User: What is the target, and where does the binder sit on it?

Target: MTAVCLPCSEATPRLVPDDCRARMGGLHSDWVLDPAATCITRSFAFKGFAKPVQLANLCAWYAEKSGHHPDIAFGWGYARVTYTTHEIGGLSEVDFATAEGLDRLLA

Starting binder: STVFRIRLENGDLVILVFDDDQDLVAQEYSDDIEVDVERESPGVYVVTIRDKDGNVTEVRLRVQ

Model: The target is 4a-hydroxytetrahydrobiopterin dehydratase from Paracoccaceae. Strands of the 64-residue minibinder lie against a helical face containing target K51, Q54, L55, L58 and W61, flanked by the F46 and K47 loop and the chain's end, L105 to A107. All structures and binding outcomes here are computer predictions, not measurements. Each mutant is made from and compared with the reference, the best design so far.

User: Binder S30, in a loop, makes a backbone hydrogen bond to target K51. What does S30->F do?

Model: The predicted effect is negative, and the mutant has no reliable placement on the target. The loop may lack room for a ring here.

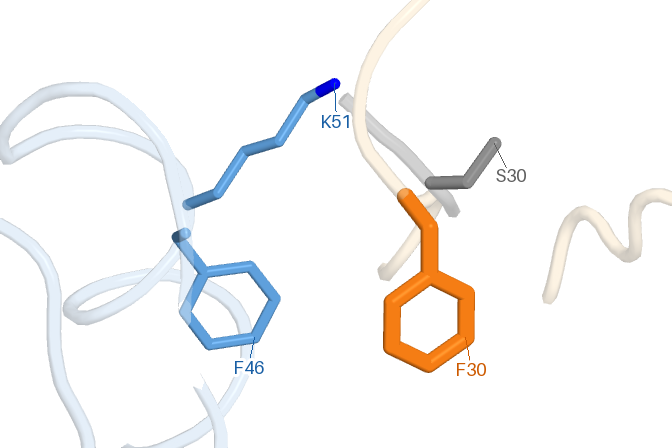
S30->F near target F46 and K51, with the old side chain gray, the new one orange and target residues blue. Each close-up shows one of several predicted models, with close polar atoms joined by dashes; some don't hold up in repeat predictions, and the text doesn't count them.

User: Binder D31 touches target F46 and K47, hydrogen-bonds to the K47 backbone and forms a salt bridge with K51. What about D31->Y?

Model: It has a strongly negative predicted effect, leaving the complex uncertain. A small acidic side chain probably suits this lysine-flanked spot better than a bulky neutral one.

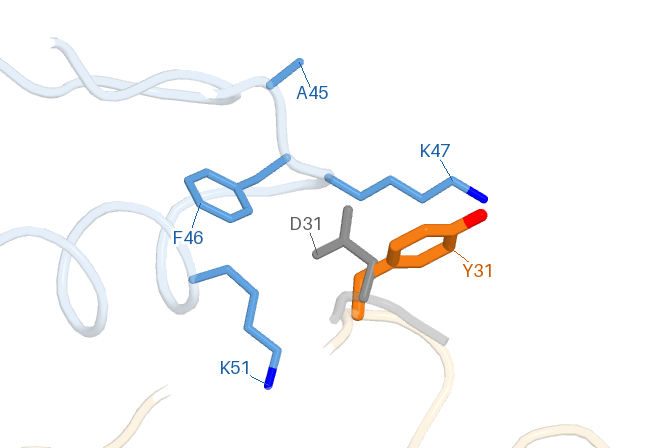
D31->Y beside target F46, K47 and K51.

User: What about D31->N with L13->M? Binder L13, on the second strand, only grazes target L105, L106 and A107.

Model: The predicted effect is strongly negative, with no dependable binding arrangement. Asparagine keeps aspartate's shape without its charge, so charge may matter, though the methionine could also contribute.

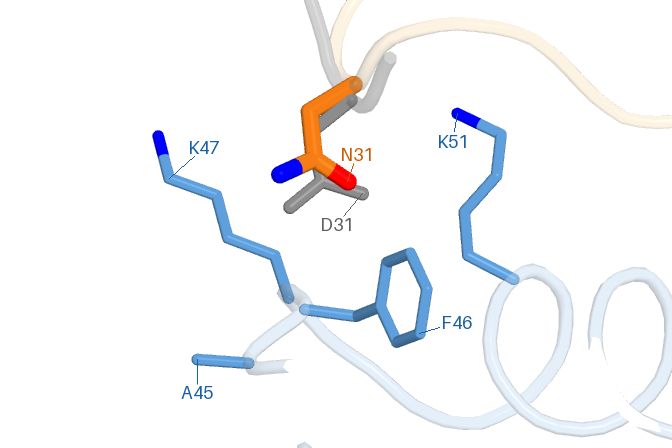
D31->N beside target F46, K47 and K51.

User: And L13->V with D31->T, at the same binder positions?

Model: This pair's predicted effect is very negative, and its placement is unresolved. Threonine can hydrogen-bond but cannot form a salt bridge, which may explain part of the loss.

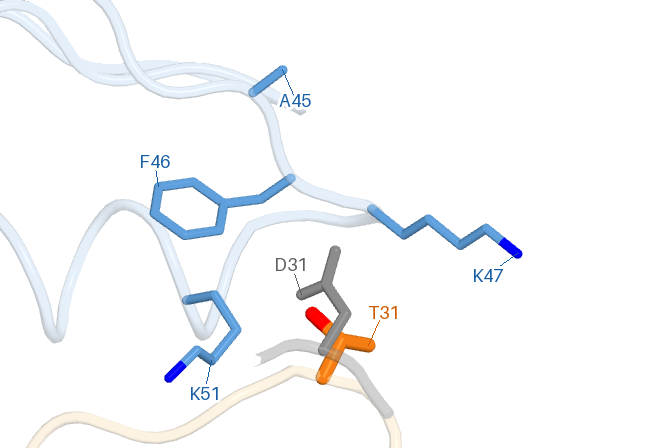
D31->T beside target F46, K47 and K51.

User: Binder V3, on the first strand, rests on target W61. How does V3->L fare with D31->V?

Model: A large negative effect is predicted, without a credible complex. Valine offers the target's lysines nothing polar. Every mutant lacking D31 so far has suffered, so this says little about L3.

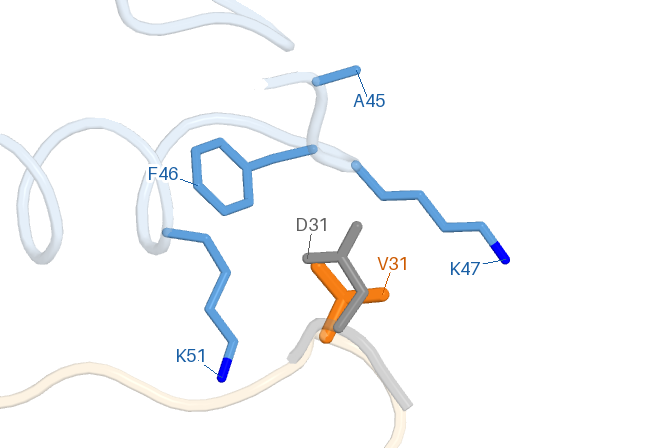
D31->V beside target F46, K47 and K51.

User: On the binder's third strand, Q27 touches target Q54, and E28 lies against L55 and L58. What do Q27->R and E28->I do together?

Model: Their predicted effect is negative. R27 still touches target Q54, and I28 adds F46 and Q54 to the leucine contacts, but binder S30 loses its backbone bond to K51. That loss, or added positive charge near the target's lysines, might outweigh the extra packing. Neither mutation is isolated.

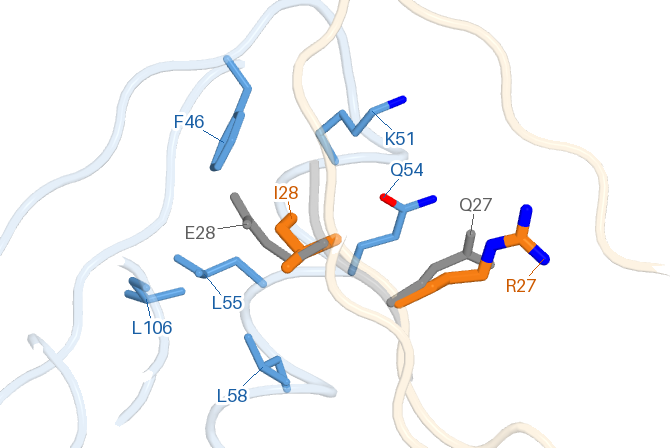
Q27->R and E28->I among target F46, K51, Q54, L55 and L58.

User: Binder S1 hydrogen-bonds to target W61. What happens with S1->I?

Model: The prediction is a strongly negative effect, with no trustworthy placement. Isoleucine lacks serine's hydroxyl, so a small polar residue may suit this end of the binder.

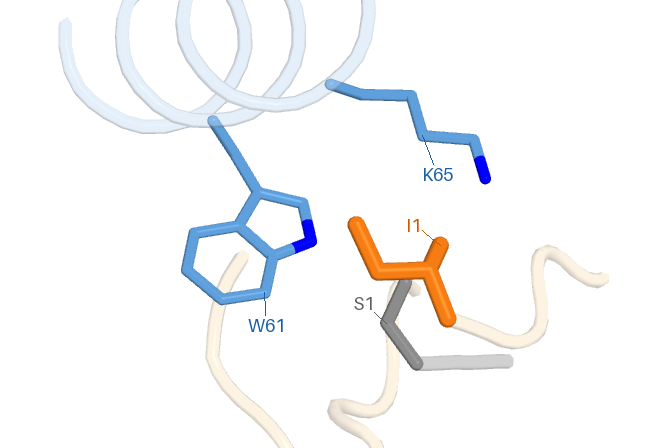
S1->I near target W61 and K65.

User: Binder R5 hydrogen-bonds to the backbone of target L105 and A107, while A26 sits on L58. What about R5->E with A26->N?

Model: The predicted effect is negative, and the binder docks differently. E5 pairs backbone to backbone with target I72 and F74 and touches A73, while N26 has no lasting contact. Glutamate cannot donate arginine's hydrogen bonds and may be repelled by the target's terminal carboxylate, though N26 could share responsibility.

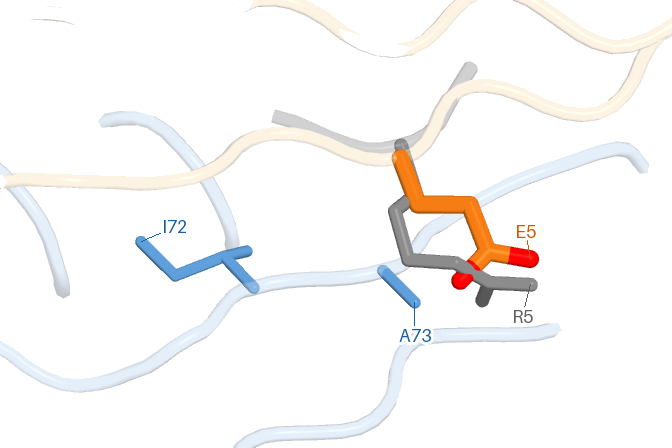
R5->E near target I72 and A73, with the old binder overlaid on the new pose.

User: And A26->L with I33->F? Binder I33, in a loop, just brushes target K51.

Model: Together they have a strongly negative predicted effect, and no clear docking emerges. Both add bulk, and position 26 may have little space against target L58, but either could be responsible.

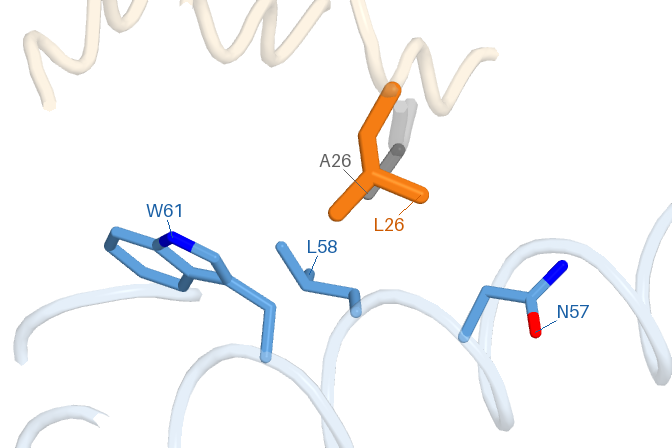
A26->L near target N57, L58 and W61.

User: Binder Y29 lies against target K51 and hydrogen-bonds to it through the backbone, while V56 has no stable contact. What do Y29->W and V56->E do?

Model: The predicted effect is positive, and this mutant becomes the reference. W29 keeps both K51 interactions and also reaches target Q54. Binder V25 gains a backbone bond to N57, and E28 shifts from L58 toward K51. The larger ring plausibly covers more of the helix, but E56, although still making no steady contact, cannot be ruled out as a contributor.

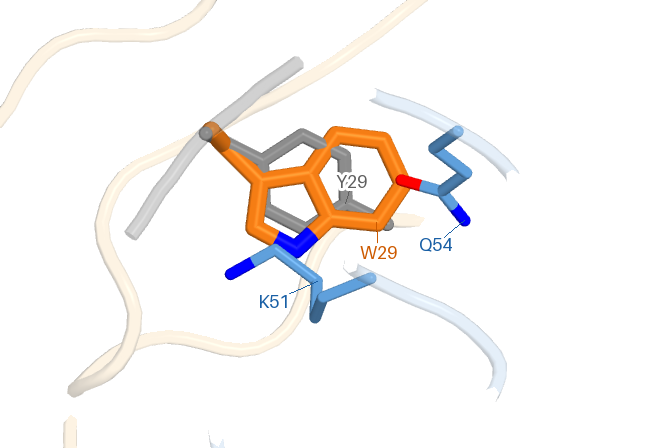
Y29->W against target K51 and Q54.

User: Binder E28 now touches target K51, Q54 and L55, with a salt bridge to K51. What does E28->F do?

Model: Its predicted effect is positive, so the reference now carries F28 along with W29 and E56. The ring nestles among target F46, Q54, L55, L58 and L106. Binder W29 moves its backbone bond from K51 to Q54, D31 loses its salt bridge to K51, and D32 gains one to K47. Filling this largely hydrophobic hollow seems worth more than the lost charge pairs. The earlier isoleucine did not reach L106 and came with another mutation.

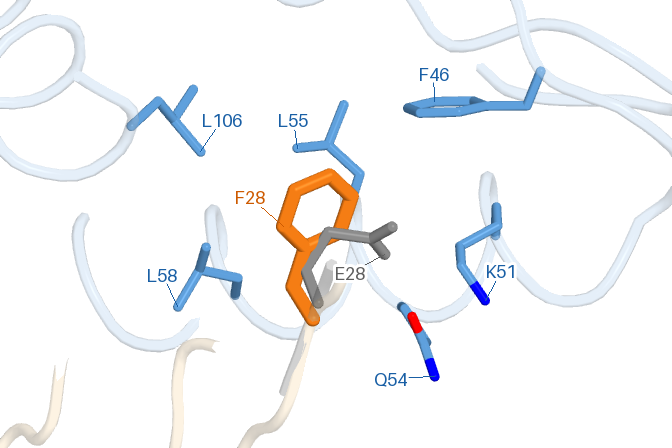
E28->F among target F46, Q54, L55, L58 and L106.

User: In this reference, binder L13 contacts target L106, and D31 still holds F46 and K47. What about L13->G with D31->Y?

Model: The effect is predicted to be strongly negative. G13 loses steady contact, and Y31 merely skims target K51. Binder V3 also lets go of W61, I15 of L58, and R5 of the A107 backbone. The mutations probably loosen both flanks of the interface.

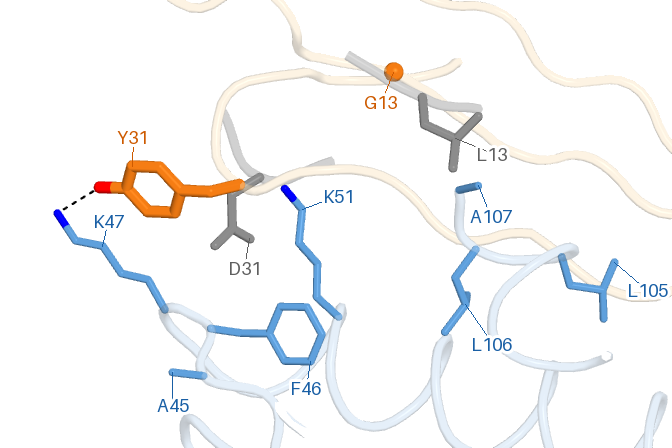
L13->G and D31->Y with target F46, K47, K51 and L105 to A107.

User: Binder I15, on the second strand, packs against target L58, L105 and L106, while D36 has no regular contact. How do I15->T and D36->S fare?

Model: They give a negative predicted effect. T15 hardly reaches target L58 and L105, and S36 stays out of contact. Binder L13 loses L106 and D31 stops packing against K47, while R5 gains a bond to the R104 backbone and W29's bond returns to K51. A smaller, polar residue likely covers the leucines poorly, though S36 is not tested alone.

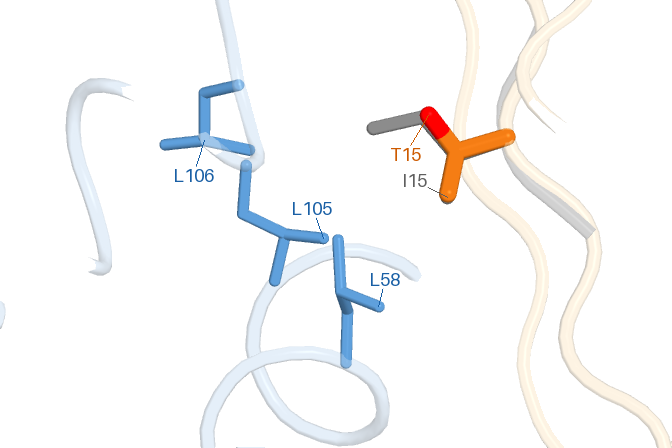
I15->T facing target L58, L105 and L106.

User: Binder A26 still sits on target L58, and W29 covers K51 and Q54. What about A26->Y with W29->K?

Model: The predicted effect is heavily negative, and the docking is uncertain. Tyrosine may crowd target L58, while lysine removes the ring and puts a positive charge near target K51. Their shares cannot be separated.

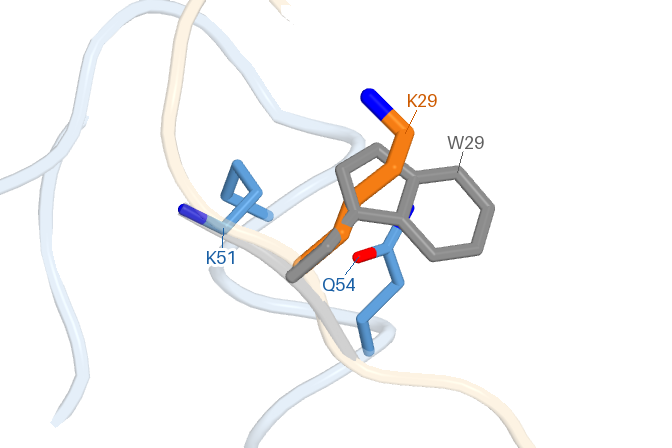
W29->K near target K51 and Q54.

User: Binder Q27 now has only slight contact with target Q54. What does Q27->F do?

Model: The predicted effect is about neutral, and the reference stays. F27 packs against target Q54, but binder D31 loses its contacts with F46 and K47. The gain and loss may cancel.

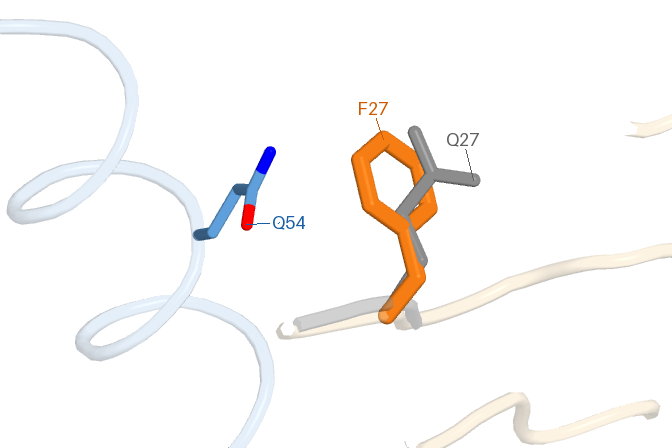
Q27->F beside target Q54.

User: And Q27->L with R5->P, where binder R5 still bonds to the backbone of target L105 and A107?

Model: A strongly negative effect is predicted, with no convincing placement. Proline removes arginine's hydrogen bond donors and tends to disrupt strands. Since position 27 tolerates phenylalanine, proline is the likelier cause.

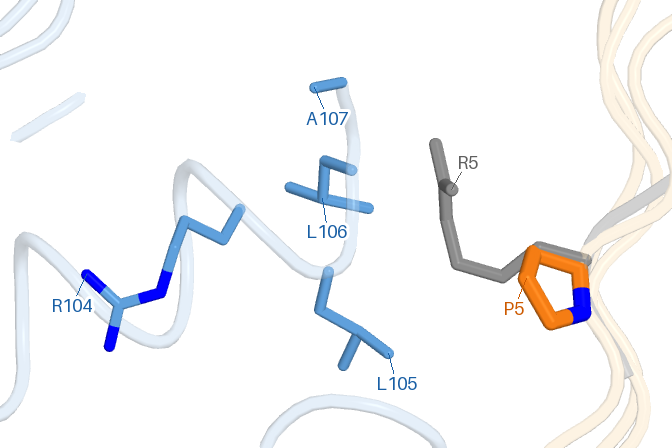
R5->P near target R104, L105, L106 and A107.

User: Which design is best overall?

Model: The one carrying E28->F, Y29->W and V56->E. Its predicted binding is far better than the starting binder's, and its interface is modelled with confidence.

Final binder: STVFRIRLENGDLVILVFDDDQDLVAQFWSDDIEVDVERESPGVYVVTIRDKDGNETEVRLRVQ

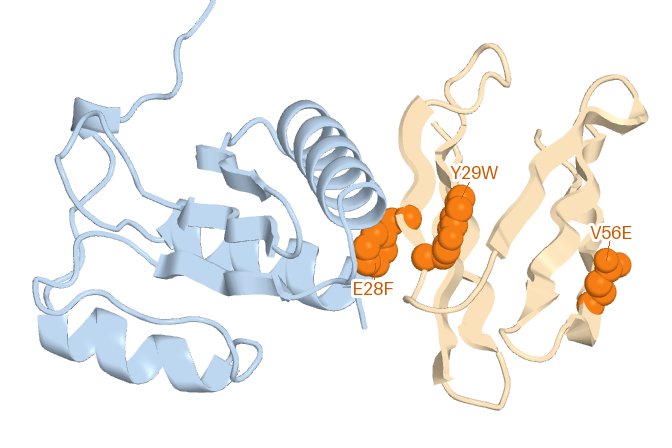
The final complex, with the target pale blue, the binder pale orange and the mutated side chains as orange spheres.

User: What does this target want from a binder?

Model: The predictions favor a hydrophobic center with polar anchors on either side. Binder F28 fills the hollow around target F46, L55, L58 and L106, the clearest gain from a single mutation. A large aromatic at 29 covers target K51 and Q54. Nonpolar L13 and I15 meet the target's leucines, a small A26 sits on L58, and V3 and V17 rest on W61.

On one flank, binder R5 and R7 bond to the backbone at the target's C-terminus. On the other, acidic D31 and D32 meet target K47.

The predictions argue against replacing binder D31, and against bulky hydrophobic residues at 1 or 30. More tentatively, since the evidence comes from paired mutations, they disfavor losing R5, shrinking 13 or 15, enlarging 26 or putting a positive charge at 29.